# Nanobody design against a PadR N-terminal domain protein

Target, the transcription regulator PadR N-terminal domain-containing protein from Archaea: MAYERLVEKITRENLWLYVMRLLMDRPMYAYEIRERISEEFGFEPATITVYVVLYAMEREGLLSSFKEESAGKKVARRYYRPTEKGIETFRRGVDLLKETARRLSPPG

Starting nanobody, the first template, numbered sequentially along the chain: QVQLQESGGGLVQAGGSLTLSCAVSGLTSSVFIYGWFRQAPGKEREFVAAIFQADGATYYTDSVKGRFTISRDNAKNTVFLQMNSLKPEDTAVYYCAAIFLIRTGGPLSFRLKFYWGQGTQVTVSS

The two are predicted to dock like this:
Amino acid sequence: MAYERLVEKITRENLWLYVMRLLMDRPMYAYEIRERISEEFGFEPATITVYVVLYAMEREGLLSSFKEESAGKKVARRYYRPTEKGIETFRRGVDLLKETARRLSPPG
Amino acid sequence: QVQLQESGGGLVQAGGSLTLSCAVSGLTSSVFIYGWFRQAPGKEREFVAAIFQADGATYYTDSVKGRFTISRDNAKNTVFLQMNSLKPEDTAVYYCAAIFLIRTGGPLSFRLKFYWGQGTQVTVSS
Repeated sequence: MAYERLVEKITRENLWLYVMRLLMDRPMYAYEIRERISEEFGFEPATITVYVVLYAMEREGLLSSFKEESAGKKVARRYYRPTEKGIETFRRGVDLLKETARRLSPPG
Repeated sequence: QVQLQESGGGLVQAGGSLTLSCAVSGLTSSVFIYGWFRQAPGKEREFVAAIFQADGATYYTDSVKGRFTISRDNAKNTVFLQMNSLKPEDTAVYYCAAIFLIRTGGPLSFRLKFYWGQGTQVTVSS
């Protein structure tokens, strides 16, 4: 279905937008990001998909990461935060979405 | 076509160890990630561990960190899950997955294509 395919394209297949939006608020680790996407944006990415997106975003220079022990945990977690390039790229992405919606809108 | 066959499951006492193996065949391109997943009766399949083919980076769900180790032998196209300090809550059918990246647009526009094994039962008795 055309609509369902569009939804996949703007959510799961472009998850980086939602990840970046969340990390602009504060650093987070992968599981936390997954939970926040479900809560804030109403879709549930698979856990492995979140790992893949974070991996790719870091390789593209949009994020950096660091390790920190969480309170009460024995194993350090990898936290992510935006880079300046990441914030700029996100703004361009959102601008593209805004312009596309404007151009598709009927006159009047 | 890509086929995966798990082995090494069985019955083990709590505190024990098992090594799961996954033989992979039919590869025509590079696997992006090998993963292990598990499914307990009445529950959804959950992520356990993954290894990225390009650099060997590994990731684990919190409940298995420090106890499970994913590894691979590229010469034999085999993926392993070493499971130590097993607990009754680790009881599940364990599935191996070969995961491919399918680009759908720009550099960060992609989806994942999964190929699954048939699963191997792991039962941890108390």

All structures and all changes in binding described here are computed, not measured.

## 1. I to L at position 33, A to V at position 57

I33 sits in CDR1 and rests against the target's I48. A57, in CDR2, has no lasting contact with the target. Together the two mutations are predicted to be advantageous, and both are carried into the template. L33 now touches target V52 as well as I48, and V57 reaches target Y55. Elsewhere, the binder's Y59 gains a hydrogen bond to target Y80, and P107 meets E60. The extra nonpolar contact at position 57 may contribute, but neither mutation is isolated.

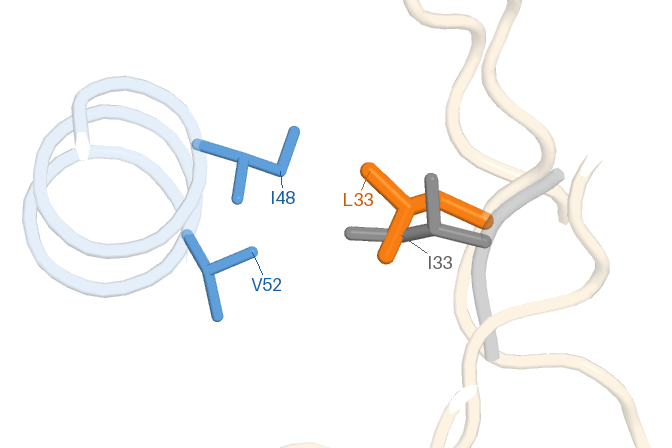
Close-up of I to L at position 33, with the old side chain gray, the new one orange and target residues I48 and V52 blue. Each close-up shows one of several predicted models, with close polar atoms joined by dashes; only those that persist from model to model count as bonds in the text.

## 2. L to M at position 108

L108, in CDR3, lies among the target's W16, A56, M57, E60 and L62. The mutation is predicted to be tolerated: the mutant ranks about level with the template, which stays unchanged. M108 keeps every one of those contacts except L62. Both side chains are nonpolar and similar in bulk, which probably explains why so little changes.

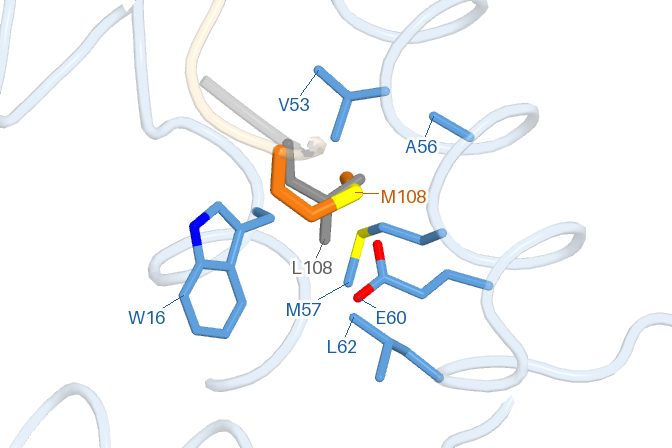
Close-up of L to M at position 108, with target residues W16, V53, A56, M57, E60 and L62.

## 3. F to M at position 52, L to F at position 112

F52, in CDR2, touches target V52 and Y55. L112, in CDR3, touches T49 and V52. This double mutant ranks worse in predicted binding, so neither mutation is kept. M52 holds on to Y55 only, while F112 adds I48 to its earlier contacts. Three contacts disappear elsewhere: L33 with V52, F37 with I48, and the Y59 hydrogen bond to Y80. M lacks the aromatic ring of F, which may weaken the CDR2 side, though the pair cannot be separated.

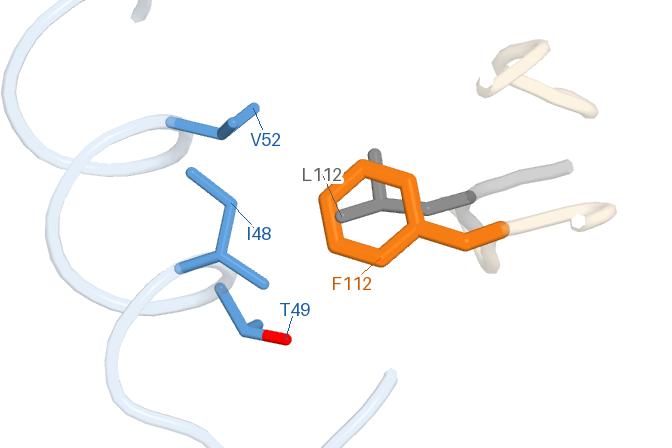
Close-up of L to F at position 112, with target residues I48, T49 and V52.

## 4. D to Y at position 55, S to V at position 109

The binder's D55, in CDR2, contacts and hydrogen-bonds to target Y55 and forms a salt bridge with target R59. S109, in CDR3, hydrogen-bonds to target N14. The double mutation is predicted to be severely damaging, and the template stands. The new Y has no lasting contact, and V109 only grazes E13 and N14. Also gone are L33's contact with V52, D62's salt bridge with R77 and F110's backbone-to-backbone hydrogen bond with E13. A likely reason is that Y brings no negative charge for R59 and V no polar group for N14.

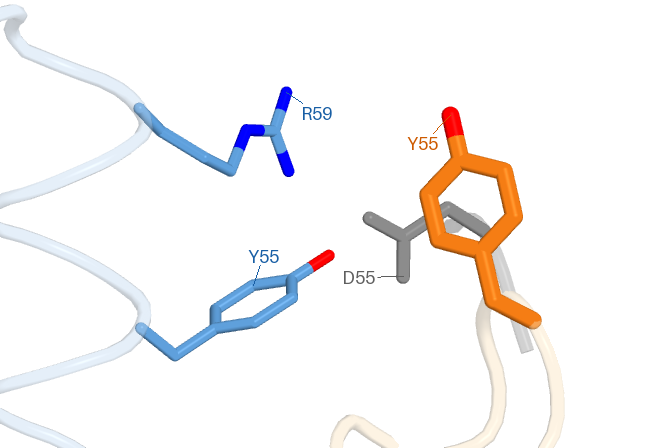
Close-up of D to Y at position 55, with target residues Y55 and R59.

## 5. L to G at position 108, R to K at position 111

L108 again starts among W16, A56, M57, E60 and L62 of the target, and its CDR3 neighbor R111 lies against target E13. The mutant is predicted to bind worse, and the template is unchanged. G108 retains only a hydrogen bond from its backbone to E60. K111 still touches E13 but sits close to K9, another positive charge. R103 gains a salt bridge with E60, while P107 loses its contact there. G has no side chain to cover the nonpolar surface, a plausible cause, but the effect of K111 is not isolated.

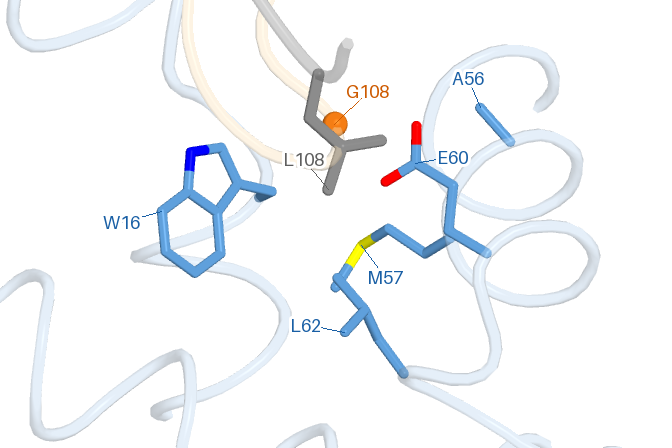
Close-up of L to G at position 108, with target residues W16, A56, M57, E60 and L62.

## 6. S to K at position 109

Here S109, with its hydrogen bond to target N14, is changed alone. The mutant ranks far worse than the template and is dropped. The model does not place K109 reliably, so its contacts cannot explain the result. K is much longer than S and carries a charge, and either property may suit this spot poorly.

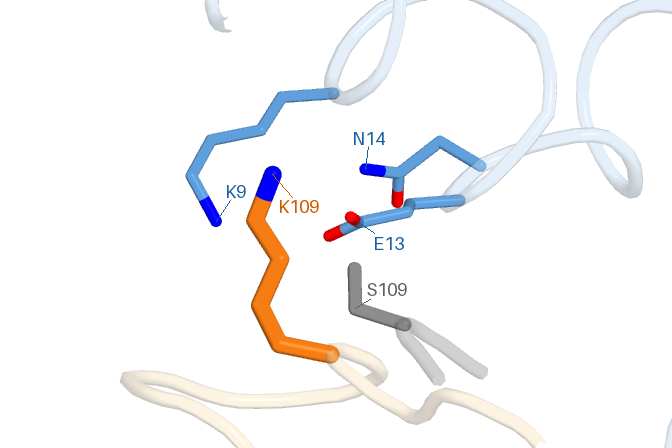
Close-up of S to K at position 109, the mutant laid onto the earlier design's pose, with target residues K9, E13 and N14.

## 7. F to L at position 110, R to T at position 111

F110, in CDR3, touches target V52 and V53 and shares a backbone-to-backbone hydrogen bond with E13. R111 lies against E13. Changing both is predicted to be damaging, and the template remains as it was. L110 keeps only V53, and T111 has no lasting contact. The hydrogen bonds from T104 to E13 and from S109 to N14 vanish too. Both new side chains are smaller, which may account for the thinner contact, but the two effects cannot be divided.

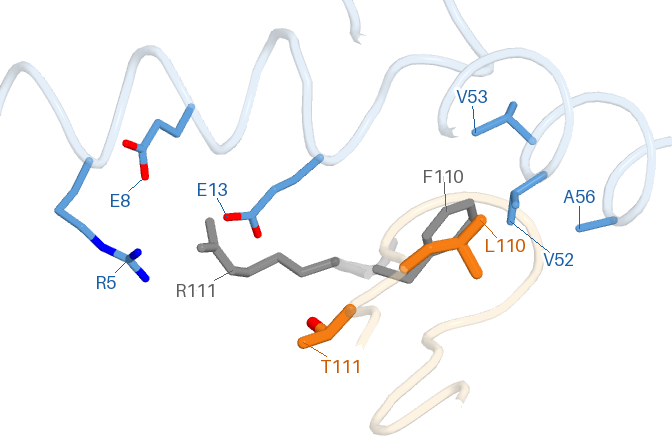
Close-up of F to L at position 110 and R to T at position 111, with target residues R5, E8, E13, V52, V53 and A56.

## 8. Y to E at position 59

The binder's Y59, in CDR2, rests on target Y51 and hydrogen-bonds to target Y80. This single mutant is predicted to bind better, and E59 enters the template. E59 still touches Y51 but exchanges the hydrogen bond for a salt bridge with target R78. F110 also picks up contact with A56. The attraction between E's negative charge and R78's positive one is the likely source of the gain.

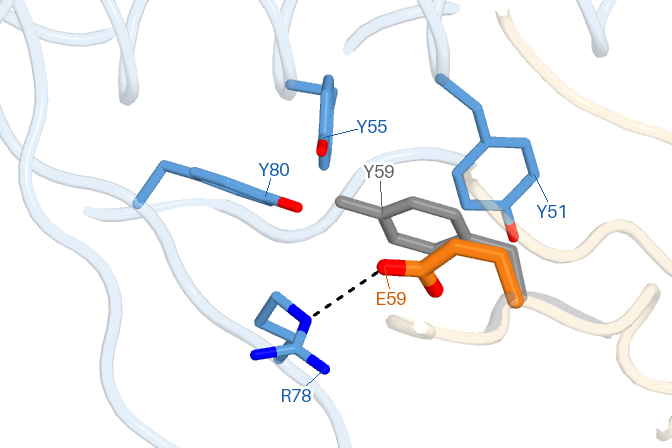
Close-up of Y to E at position 59, with target residues Y51, Y55, R78 and Y80.

## 9. S to Y at position 109

S109, still hydrogen-bonded to target N14, is again the only residue changed. The mutation is predicted to be strongly damaging and is not carried forward. Y109 keeps the hydrogen bond to N14, adds one to W16 and gains contact with N14, while E59 gains a hydrogen bond to Y80. Against that, L33 loses V52, and both T104 and F110 lose their hydrogen bonds to E13. Y is far bulkier than S and may disturb its neighbors by more than its own contacts repay.

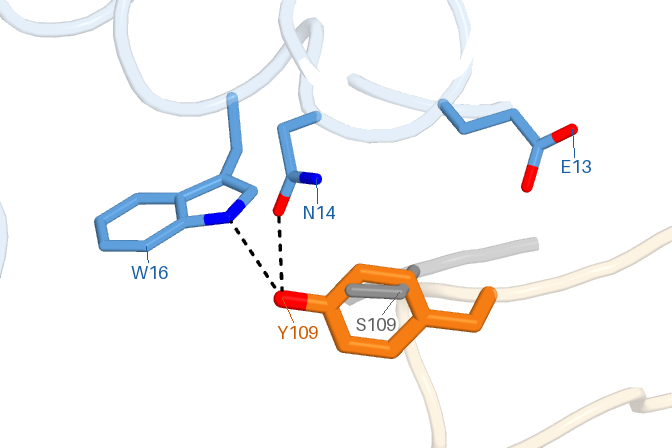
Close-up of S to Y at position 109, with target residues E13, N14 and W16.

## 10. L to A at position 33, F to M at position 52

In the current template, L33 touches target V52, and F52 touches V52 and Y55. The double mutant ranks far worse, leaving the template in place. A33 only grazes I48, and M52 turns to I48 and Y51 as the whole binder settles differently. F32 gains I48 and Y51, and E59 gains T47, but F37 loses I48 and F47 loses both I48 and Y51. Two smaller or narrower nonpolar side chains may hold this surface less well; which one matters more is not shown.

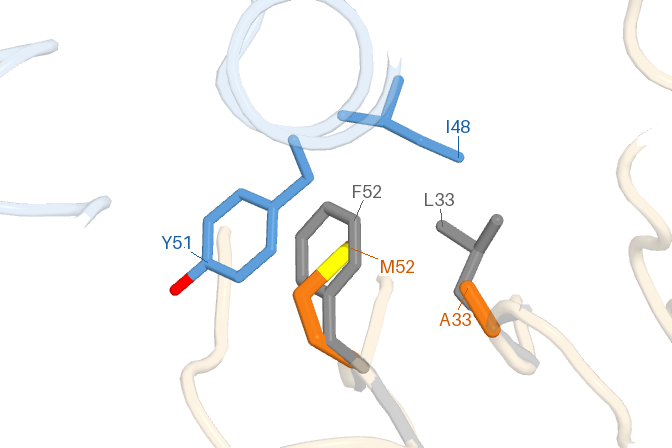
Close-up of L to A at position 33 and F to M at position 52, the old binder laid onto the new pose, with target residues I48 and Y51.

## 11. D to E at position 55, L to V at position 108

D55 makes its hydrogen bond and close contact with target Y55 and its salt bridge with R59; L108 touches W16, A56, M57, E60 and L62. Predicted binding is worse for this pair, and the template does not change. E55 keeps the hydrogen bond and salt bridge but not the close contact with Y55. V108 keeps all five partners, while F110 loses A56. These changes are small and do not fully explain the drop. E is longer than D and V smaller than L, so a poorer fit is possible.

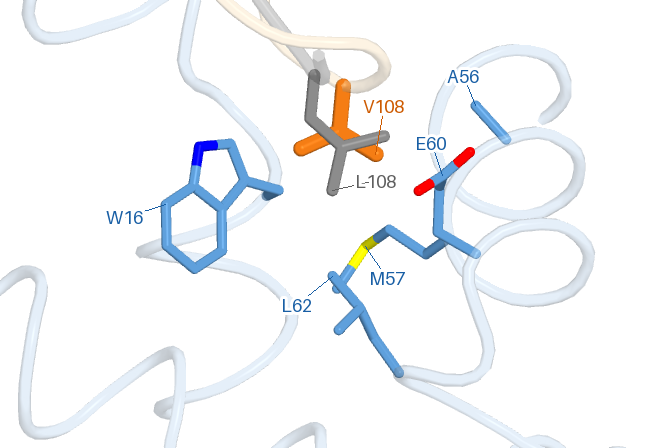
Close-up of L to V at position 108, with target residues W16, A56, M57, E60 and L62.

## 12. V to F at position 57, L to N at position 112

V57 rests against target Y55, and L112 against target V52. The pair is predicted to be badly damaging, and the template keeps V57 and L112. Neither new side chain is placed with confidence, so the contacts give no clear account. One plausible factor is polarity, since N is a poor match for nonpolar V52.

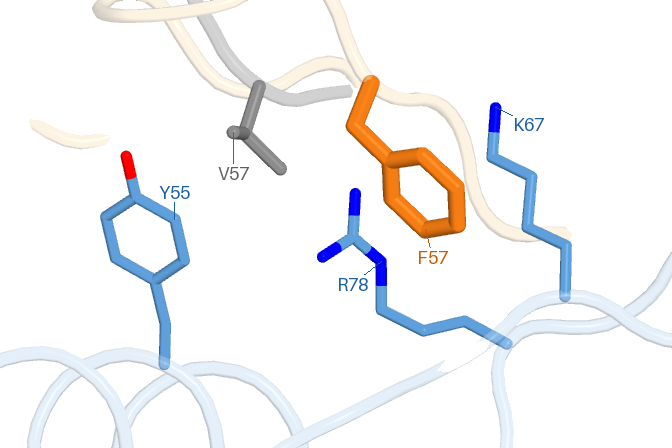
Close-up of V to F at position 57, with target residues Y55, K67 and R78.

## 13. D to L at position 55, L to M at position 108

D55 bonds with target Y55 and R59 as before, and L108 sits among its five partners. This mutant ranks far below the template and is set aside. L55 touches Y51 and Y55, and its backbone hydrogen-bonds to R78. M108 loses L62 but gains a backbone hydrogen bond to E60. The binder shifts: L33 and F52 leave V52, F47 leaves Y51, F52 moves to Y51, A54 meets Y55, and E59 hydrogen-bonds to Y51. L has no charge to pair with R59. Because M108 alone was tolerated in an earlier template, suspicion falls on L55, without proof.

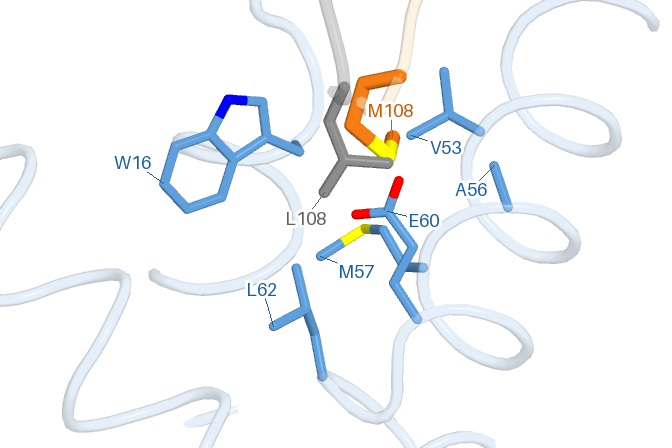
Close-up of L to M at position 108, with target residues W16, V53, A56, M57, E60 and L62.

## 14. A to K at position 54, T to Y at position 58

Both positions are in CDR2 and have only marginal contact: A54 grazes target Y55 and R59, and T58 grazes R78. The mutant ranks about the same, so the template stays as it is. K54 just grazes Y55, Y58 has no lasting contact, and K65 loses V75. Side chains that meet the target so lightly, before and after, probably have little influence.

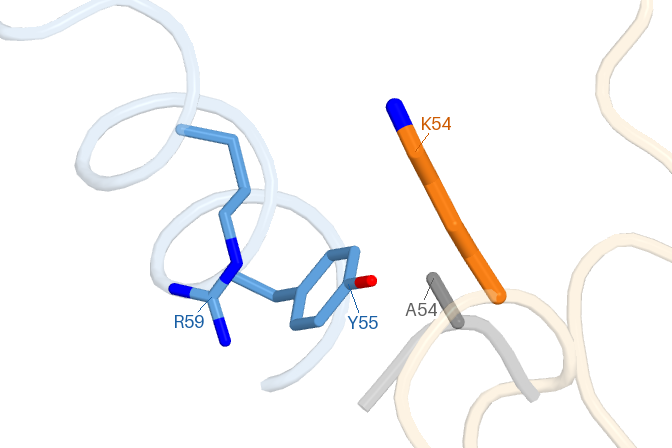
Close-up of A to K at position 54, with target residues Y55 and R59.

## 15. D to L at position 55, S to D at position 109

The template's D55 pairs with target R59 and bonds to Y55, while S109 bonds to N14. Changing both is predicted to be highly damaging, and neither mutation is retained. L55 keeps only its contact with Y55, and D109 has no lasting contact. The binder shifts again: L33 and F52 leave V52, F47 leaves Y51, and F52 moves to Y51. E59 hydrogen-bonds to Y51, and L101 meets Y55. The missing charge opposite R59 is again a likely factor, but D109 may contribute.

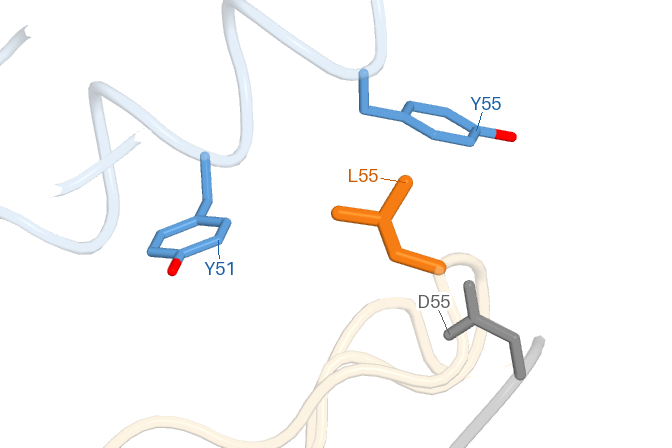
Close-up of D to L at position 55, the old binder laid onto the new pose, with target residues Y51 and Y55.

## 16. D to G at position 55, F to W at position 110

D55 has the same bonds to target Y55 and R59, and F110 touches V52, V53 and A56 while its backbone bonds to that of E13. The double mutant is predicted to bind far worse, and the template holds. G55 makes no lasting contact. W110 keeps V53 and A56 but loses V52 and the backbone bond. L33 also loses V52, L108 loses M57, and S109 loses N14. G has no side chain to offer R59, and W is larger than F; the two effects remain mixed.

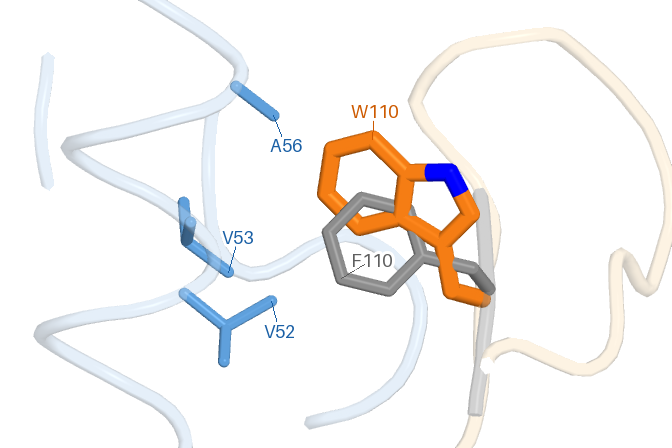
Close-up of F to W at position 110, with target residues V52, V53 and A56.

## 17. L to A at position 33, F to L at position 100

L33 touches target V52, while F100, in CDR3, has no lasting contact. The pair is predicted to be advantageous, and A33 and L100 enter the template. Neither has a lasting contact of its own, though nearby I99 gains contact with I48. The contacts explain little of this gain. Smaller side chains may let the neighboring residues settle better, but the share of each mutation is unknown.

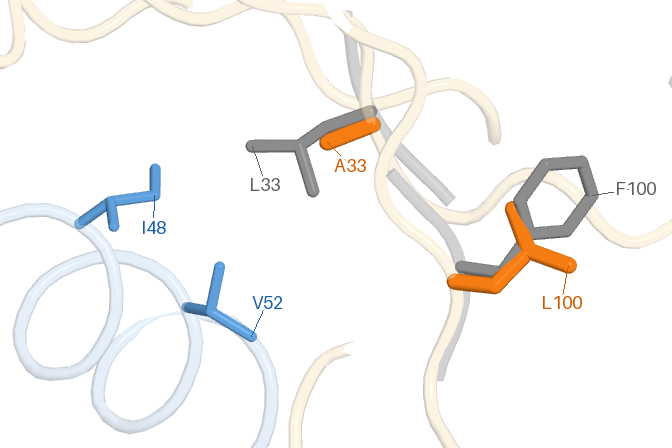
Close-up of L to A at position 33 and F to L at position 100, with target residues I48 and V52.

## The final design

The last mutant is the best design overall and ranks far better than the start in predicted binding. It differs by A33, V57, E59 and L100.

Final sequence: QVQLQESGGGLVQAGGSLTLSCAVSGLTSSVFAYGWFRQAPGKEREFVAAIFQADGVTEYTDSVKGRFTISRDNAKNTVFLQMNSLKPEDTAVYYCAAILLIRTGGPLSFRLKFYWGQGTQVTVSS

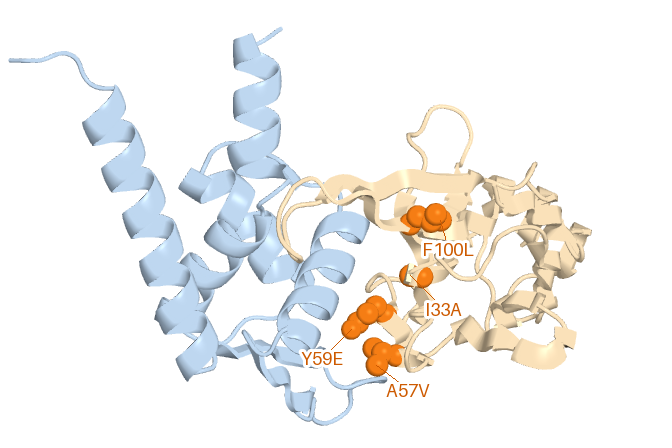
The whole final complex, with the target pale blue, the binder pale orange and the side chains that differ from the start as orange spheres.

## What this target wants from a binder

The predictions favor a nonpolar core flanked by well-placed polar and charged groups. In CDR3, L108 covers target W16, A56, M57 and L62. M is tolerated there, while G and V appear only in pairs that rank worse. F110 covers V52, V53 and A56, and both L and W at that position belong to worse pairs. L112 and the CDR2 residue F52 are also best left alone on present evidence, though their replacements were never tested singly.

Charge matters at the edges. E59 opposite target R78 is the clearest gain, since it was tested alone. D55, facing R59 and Y55, is worth keeping: Y, L and G all occur in pairs that rank far worse, and E, which keeps the charge, in one that ranks worse. R111, beside E13, also appears best kept, with less certainty.

Position 109 calls for a small polar S near N14. K and Y are each strongly damaging alone in the predictions, and V and D fare no better in pairs.

Position 33 does not need a large side chain: A is part of a favorable pair when F52 is present. V at position 57 also belongs to a favorable pair, whereas F there belongs to a damaging one. Positions 54 and 58 seem to matter little. The main things to avoid are losing the charge at 55, adding bulk at 109 and stripping nonpolar cover from 108.